# Mutations in a minibinder against HmuV

The target was the bacterial hemin import ATP-binding protein HmuV.

Target sequence: MLKVSDLTVRYGELTVTDKVSFSLKAGQWLMLVGPNGAGKSTVVSSISGGTSYSGNISVLGRNAKSYRPNELAKLVGVLSQSHSVGYGYTVEEIVRLGRYAHSPGLFAGKSQADDDAVAEAISRTGLEPFLKQSVLTLSGGELQRTFLAQLFAQNPKILILDEPTNHLDLQYQKEVFELIRDWLKEPERAVISVVHDLSLAKAYGTQALLLHRGKTVSQGPISEVFSRENLHSAYSLDVYAWFKDMYGQWQ

Starting binder sequence: MTEEEVARKMGIVEILVRSKQYYRLMEFIKDVVTDEQQAEVIRLLKEGKDEEAMEIARRAYEAQL

Predicted structure:
Amino acid sequence: MLKVSDLTVRYGELTVTDKVSFSLKAGQWLMLVGPNGAGKSTVVSSISGGTSYSGNISVLGRNAKSYRPNELAKLVGVLSQSHSVGYGYTVEEIVRLGRYAHSPGLFAGKSQADDDAVAEAISRTGLEPFLKQSVLTLSGGELQRTFLAQLFAQNPKILILDEPTNHLDLQYQKEVFELIRDWLKEPERAVISVVHDLSLAKAYGTQALLLHRGKTVSQGPISEVFSRENLHSAYSLDVYAWFKDMYGQWQ
Amino acid sequence: MTEEEVARKMGIVEILVRSKQYYRLMEFIKDVVTDEQQAEVIRLLKEGKDEEAMEIARRAYEAQL
Repeated sequence: MLKVSDLTVRYGELTVTDKVSFSLKAGQWLMLVGPNGAGKSTVVSSISGGTSYSGNISVLGRNAKSYRPNELAKLVGVLSQSHSVGYGYTVEEIVRLGRYAHSPGLFAGKSQADDDAVAEAISRTGLEPFLKQSVLTLSGGELQRTFLAQLFAQNPKILILDEPTNHLDLQYQKEVFELIRDWLKEPERAVISVVHDLSLAKAYGTQALLLHRGKTVSQGPISEVFSRENLHSAYSLDVYAWFKDMYGQWQ
Repeated sequence: MTEEEVARKMGIVEILVRSKQYYRLMEFIKDVVTDEQQAEVIRLLKEGKDEEAMEIARRAYEAQL
């Protein structure tokens, strides 16, 4: 579904991402992990069209640069770590925004197919009680769930998550990841995510890409990438010993 | 187009910019920006100049008043 070859991003003399290559297949959830400054957000920003790059990115077998923007707007959905909303849209209005690329023009977002997609997204996310509520009055977790519902209404093939649980209470972090896992059960879908919490990455991921200083340390099945040695080389920490100690605080 | 409609459109533009929905942003504004303006919006977003990019969209919508 996604193929990235020799992805390289430079800002002046600084190489932020250096020849990163990977693929993402249907049904996979690829976890981008590594310390801050490792190049994780640059990788997802390159795929989402926010960063100039060299190398190649192919979406559904076609070079990403050959797509018109409206074509990628249907195929690629992005859930960012935070949302800023200065206008009192209702939950339903925000969710319906996900339909814009499917129904352009005067009647955008108003077809029966758009109504059905919005209703399904609301049902998936349990937002029925909030439909007519202003998003300015939502908790951070409810707001994040609302933007996730917008992406479900968009119905992309590839979902990009840029730290989707950052600053959320533990309950909401679990809820977001469970909703995405359920979404991923349908055919011809894949997820790529930047995740800080290695325990969440290990629990929900199928594949991982471990980055350090803009370069790939390891990629593949999450059990192989998350070896003690690989994690030590990237984090300069015995992550397994650290989590054993942290789990011991609950014993 | 009314001033209220411009404000509503710019509220959506801000959502798409802050949520990093760049492909959806380009589709959303395509009917009010020229090809040159769209290229400049893309350039500014790639440089992290979000406010300047949104100002181009604002001026394009205000031209519809």

All structures and effects were computed, not measured, with each outcome drawn from a comparison of predicted interfaces.

## Step 1: Lys46 to Ala

Changing Lys46 to Ala in binder helix 3 gave a predicted gain over the starting template. Lysine had rested against target Gly50, Thr51 and Ser52, whereas alanine only grazed Tyr11, Gly50 and Thr51. A small side chain may have fitted more easily beside this loop. The variant became the template.

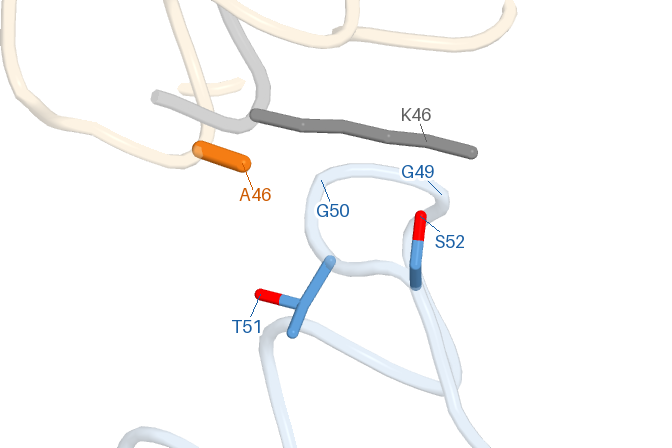
Lys46 to Ala, with the old side chain gray, the new one orange and target Gly49, Gly50, Thr51 and Ser52 blue. Only one of the repeated predictions is pictured each time, with dashes for its possible hydrogen bonds; the text counts only contacts that most of the models share.

## Step 2: Arg8 to Pro and Arg18 to Glu

Arg8 to Pro with Arg18 to Glu, both in helix 1, underperformed in silico and was dropped. Position 8 traded contact with target Phe107 for a backbone hydrogen bond to Tyr89. Glu18 hydrogen-bonded to target Ser80 and Ser84, which arginine had only brushed. Proline's tendency to disrupt helices may have outweighed these additions, although neither mutation was tested alone.

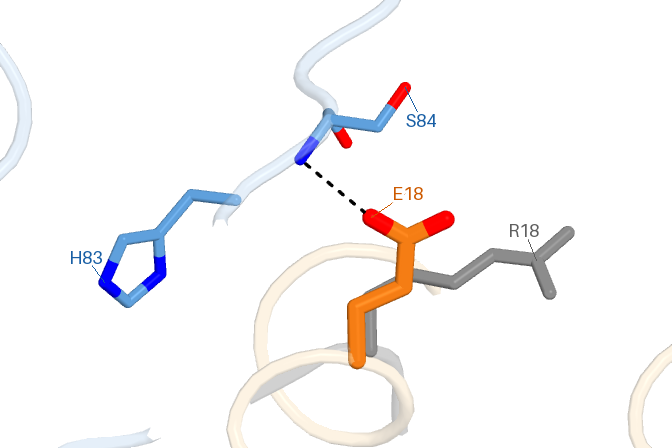
Arg18 to Glu beside target His83 and Ser84.

## Step 3: Ile12 to Val and Ile15 to Trp

Ile12 to Val and Ile15 to Trp, in helix 1, together caused a large predicted loss, so the template stood. Ile12 had contacted target Leu97 and Phe107, and Ile15 had met Tyr89 and Phe147. The variant could not be placed reliably, perhaps because tryptophan was too bulky for this hydrophobic patch.

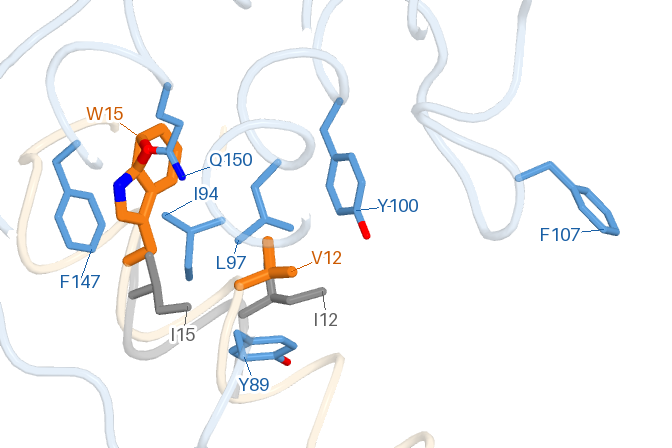
Ile12 to Val and Ile15 to Trp near target Tyr89, Leu97, Phe107 and Phe147.

## Step 4: Ile15 to Met

The calculation disfavored Ile15 to Met, and isoleucine stayed. Methionine kept the contact with target Phe147 but exchanged Tyr89 for Leu97. Hydrophobicity alone seemed insufficient: compact, branched isoleucine may have suited the two aromatic rings better than a flexible chain.

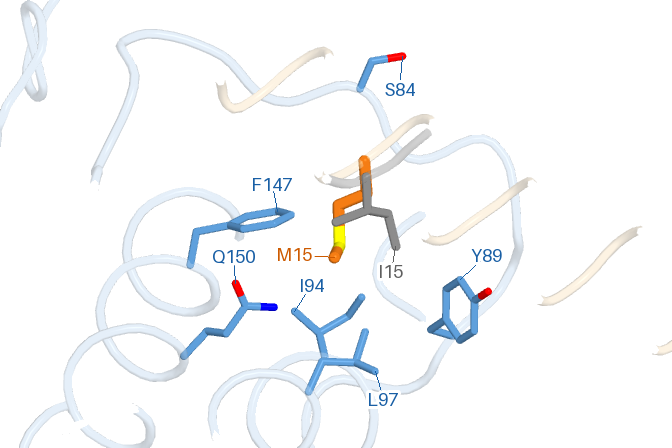
Ile15 to Met among target Tyr89, Ile94, Leu97 and Phe147.

## Step 5: Lys9 to Arg and Tyr23 to Ala

Lys9 to Arg in helix 1, with Tyr23 to Ala in helix 2, was expected to reduce affinity sharply and was set aside. Tyr23 had hydrogen-bonded to the backbone of target Ile47 and Gly49 while nestling against Ser48, Leu72, Ala73 and Val76. Alanine reached only Ala73, and position 9 lost target Leu106. Removing the tyrosine plausibly contributed, but the pairing left its share uncertain.

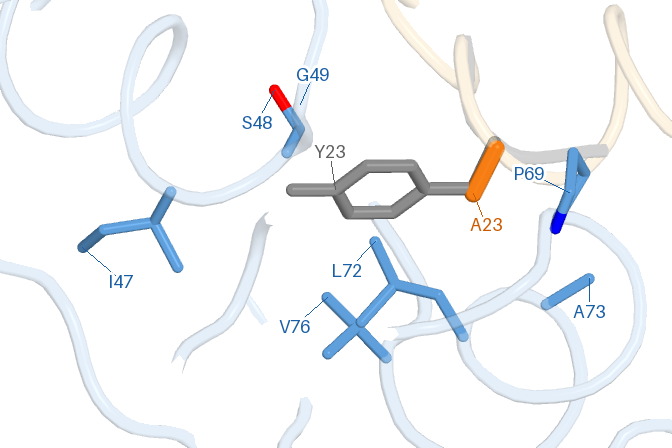
Tyr23 to Ala with target Ile47, Gly49, Leu72, Ala73 and Val76.

## Step 6: Gln21 to Leu

Gln21 to Leu, in the loop between helices 1 and 2, greatly underperformed in silico and was discarded. Glutamine had lain against target Val78 and hydrogen-bonded to its backbone, a bond that leucine's side chain cannot make. The site probably preferred a polar group, though the variant yielded no dependable complex to inspect.

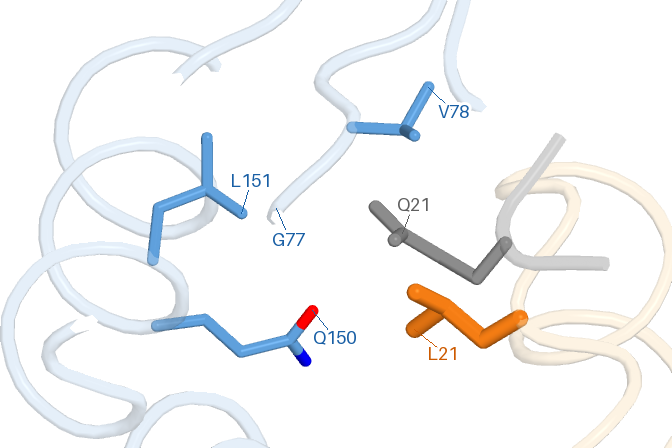
Gln21 to Leu near target Gly77, Val78, Gln150 and Leu151.

## Step 7: Phe28 to Leu

A large predicted loss followed Phe28 to Leu in helix 2, and phenylalanine was retained. Both side chains touched target Tyr100, so the contacts did not explain the difference. An aromatic face may simply have matched the tyrosine ring better.

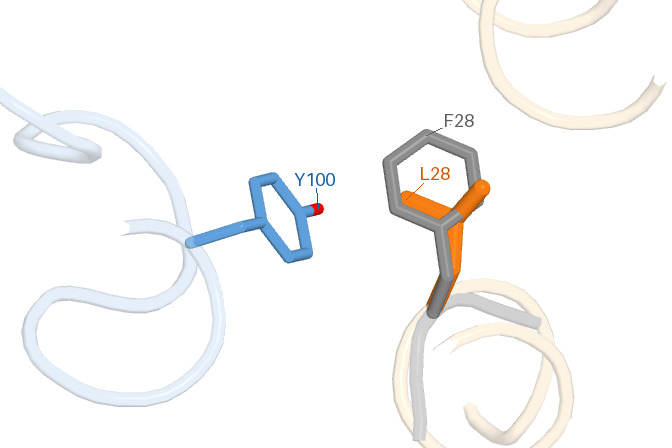
Phe28 to Leu beside target Tyr100.

## Step 8: Tyr22 to Leu and Tyr23 to Val

Tyr22 to Leu with Tyr23 to Val, in helix 2, was strongly disfavored by the calculation, and both tyrosines stayed. Tyr22 had covered target Gly49 and Gly50, while Tyr23 had hydrogen-bonded to the neighboring backbone. The variant's placement was uncertain, possibly because aliphatic side chains supplied neither flat rings nor hydroxyls.

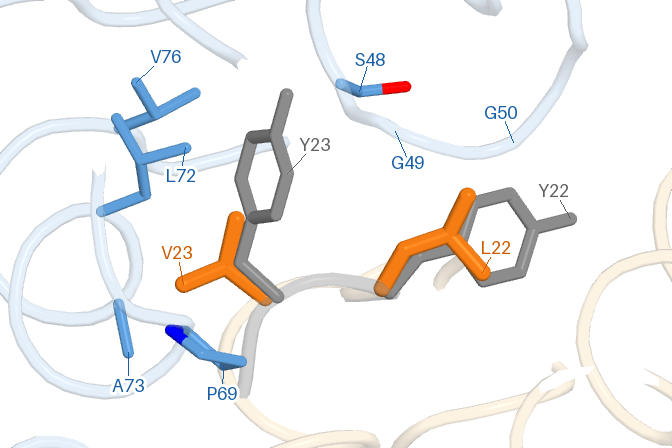
Tyr22 to Leu and Tyr23 to Val, overlaid on the template's pose, near target Gly49, Gly50, Leu72 and Ala73.

## Step 9: Ile12 to Val and Ser19 to Thr

Ile12 to Val with Ser19 to Thr, in helix 1, was expected to enhance affinity, and both entered the template. Val12 kept target Leu97 but lost Phe107. Position 19 exchanged a hydrogen bond to target His83 for contact with Phe147, perhaps through threonine's extra methyl group, while binder Arg18 gained a backbone hydrogen bond to His83. Neither mutation could be credited alone, but tolerance of Val12 pointed to tryptophan as the likelier problem in step 3.

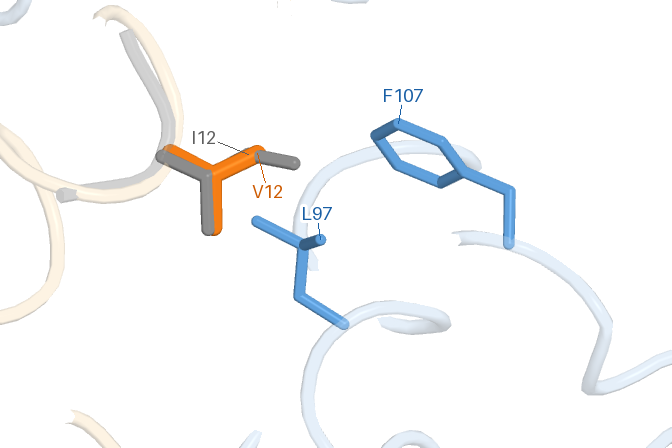
Ile12 to Val with target Leu97 and Phe107.

## Step 10: Leu45 to Ala

Leu45 to Ala in helix 3 outperformed the template in silico and was carried forward. Neither residue made consistent contact with the target. Elsewhere, binder Tyr22, Met26 and Ala46 gained contacts with target Ser48, Gly49 and Gly50, respectively. The effect was presumably indirect, letting helices 2 and 3 settle against this stretch.

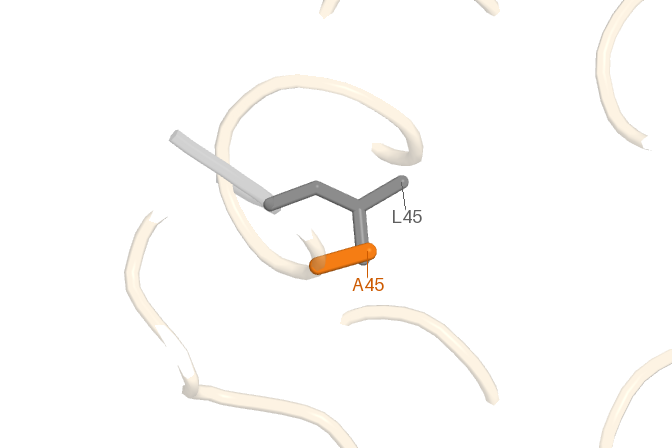
Leu45 to Ala, with no target residue near enough to draw.

## Step 11: Tyr22 to Thr

Mutating Tyr22 to Thr produced a large predicted loss, leaving the template unchanged. Tyrosine had spanned target Ser48, Gly49 and Gly50, but threonine reached only Gly49. The salt bridge from binder Lys20 to target Asp162 also disappeared. Glycines leave the backbone exposed, and a broad ring probably covered it better than a short, branched side chain.

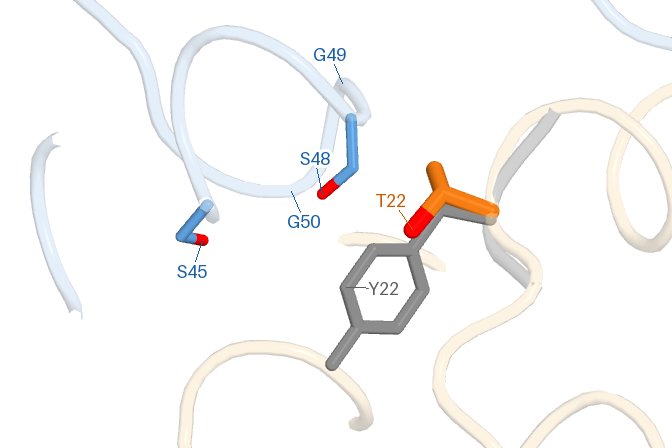
Tyr22 to Thr near target Ser45, Ser48, Gly49 and Gly50.

## Step 12: Val12 to Thr and Arg24 to Phe

The calculation favored Val12 to Thr in helix 1 combined with Arg24 to Phe in helix 2, making this the new template. Thr12 stayed against target Leu97 and hydrogen-bonded to Tyr89 through its side chain, where valine had used its backbone. Position 24 gave up target Ala73 and hydrogen bonds to Gln150 and the Leu97 backbone, lying instead against Leu97 and Tyr100.

Binder Arg8 also gained target Tyr87, Tyr89 and a salt bridge to Glu93, while binder Gln21 lost Val78. The new hydroxyl, the aromatic packing or both may have helped.

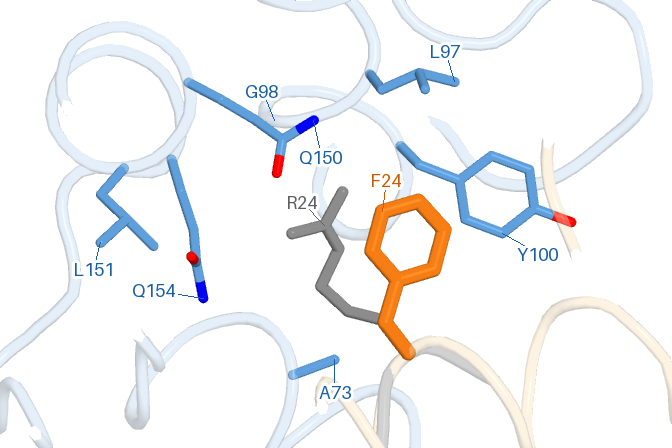
Arg24 to Phe among target Ala73, Leu97, Tyr100 and Gln150.

## Step 13: Thr12 to Tyr and Thr19 to Leu

Thr12 to Tyr with Thr19 to Leu was expected to reduce affinity, so both threonines remained. Tyr12 touched target Tyr89, Leu97 and Tyr100, but its hydrogen bond to Tyr89 reverted to the backbone. Leu19 kept threonine's contacts with target Ser80 and Phe147. The added bulk may have displaced neighbors, since binder Arg8 no longer lay against target Tyr89, nor Lys20 against Ser80.

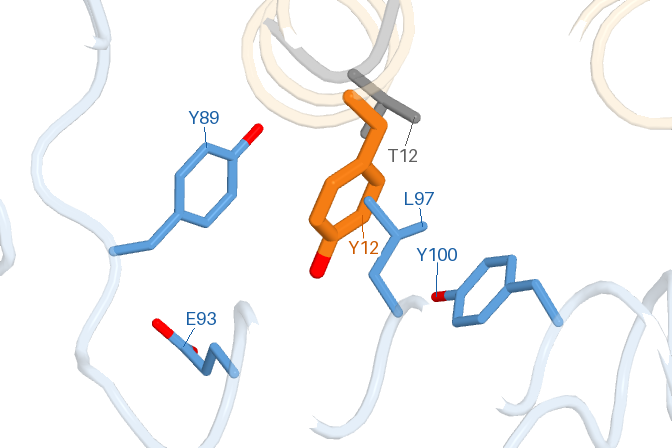
Thr12 to Tyr near target Tyr89, Glu93, Leu97 and Tyr100.

## Step 14: Gly11 to Met and Phe24 to Ile

Gly11 to Met in helix 1, paired with Phe24 to Ile, underperformed in silico and was not kept. Met11 leaned on target Tyr87 and Tyr89, which glycine had scarcely reached, while binder Arg8 lost its contacts with both. Ile24 held target Tyr100 but lost Leu97. Competition with Arg8 or removal of the ring could have been responsible.

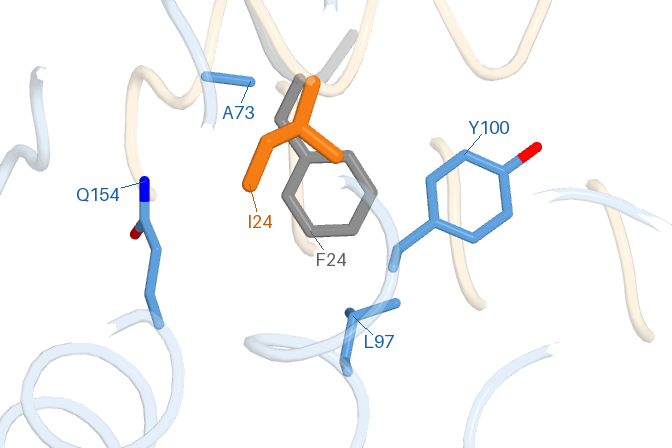
Phe24 to Ile with target Ala73, Leu97, Tyr100 and Gln154.

## Step 15: Arg18 to Leu and Tyr22 to Leu

Arg18 to Leu plus Tyr22 to Leu brought a large predicted loss, and neither was adopted. Arg18 had rested on target His83, and Tyr22 on Ser48, Gly49 and Gly50. No trustworthy arrangement emerged for the variant. The result fitted a need for the ring at position 22, without isolating the role of Arg18.

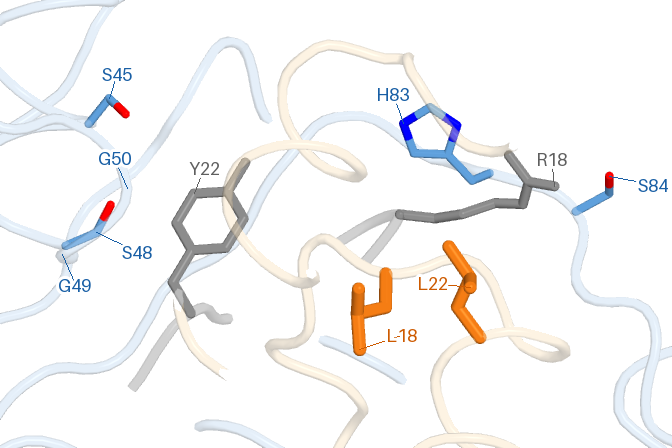
Arg18 to Leu and Tyr22 to Leu, overlaid on the template's pose, near target Ser48, Gly49, Gly50 and His83.

## Step 16: Tyr22 to Gln and Tyr23 to His

The calculation strongly disfavored Tyr22 to Gln with Tyr23 to His, so the template stood. The tyrosines had covered target Ile47 through Gly50, plus Leu72 and Ala73, whereas the new contacts could not be assigned reliably. Both replacements can form hydrogen bonds, which suggested that tyrosine's size and reach also mattered.

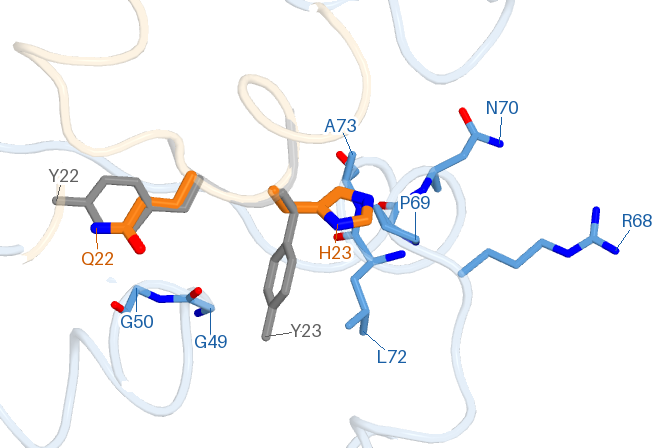
Tyr22 to Gln and Tyr23 to His, overlaid on the template's pose, near target Gly49, Gly50, Leu72 and Ala73.

## Step 17: Tyr23 to Ala

On its own, Tyr23 to Ala gave a predicted loss and was dropped. Alanine touched target Pro69, Leu72 and Ala73 but lost the hydrogen bonds to the Ile47 and Gly49 backbone. Tyrosine apparently served to bridge these two parts of the target. The loss was milder than in step 5, which had also mutated Lys9 and used a different template.

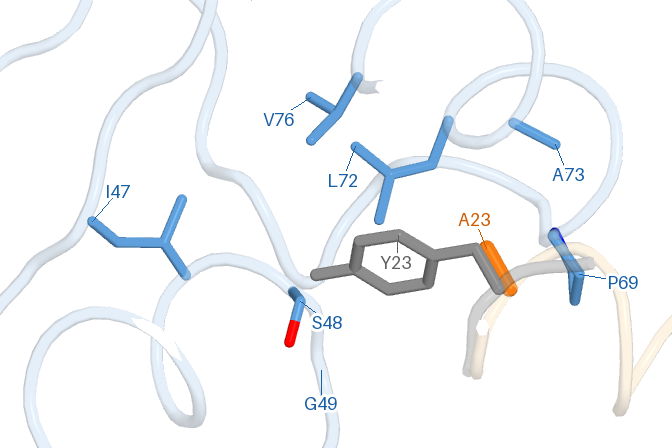
Tyr23 to Ala near target Ile47, Gly49, Pro69, Leu72 and Ala73.

## The resulting design

The best design was the template from step 12, which far outperformed the start in silico. It carried Ile12 to Thr (by way of Val), Ser19 to Thr, Arg24 to Phe, Leu45 to Ala and Lys46 to Ala.

Final binder sequence: MTEEEVARKMGTVEILVRTKQYYFLMEFIKDVVTDEQQAEVIRLAAEGKDEEAMEIARRAYEAQL

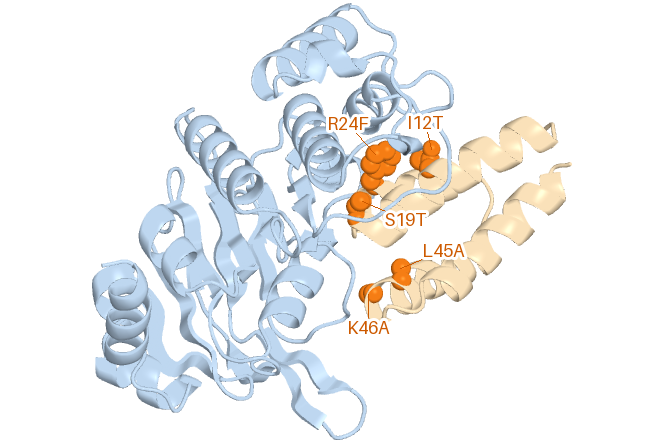
The final complex, with the target pale blue, the binder pale orange and side chains differing from the start as orange spheres.

## What the predictions favored against HmuV

The predictions favored aromatic residues on binder helix 2. Tyr22 covered target Ser48 through Gly50, Tyr23 linked the Ile47 and Gly49 backbone to Leu72 and Ala73, and Phe28 met Tyr100. Phe24, introduced together with Thr12, lay against target Leu97 and Tyr100.

On helix 1, they favored compact side chains: Thr12 at target Tyr89 and Leu97, Ile15 at Val85, Tyr89 and Phe147, and Thr19 at Phe147. Polar contacts completed the modelled interface, with binder Arg8 and Lys20 forming salt bridges to target Glu93 and Asp162, and binder Gln21 hydrogen-bonding to Gln150. On helix 3, alanine was preferred at positions 45 and 46.

The calculations argued against replacing Tyr22, Tyr23 or Phe28 with smaller residues, putting leucine at 21 or putting methionine at 15. Paired mutations also cast doubt on proline at 8, isoleucine at 24 and added bulk at 11, 12, 15 or 19.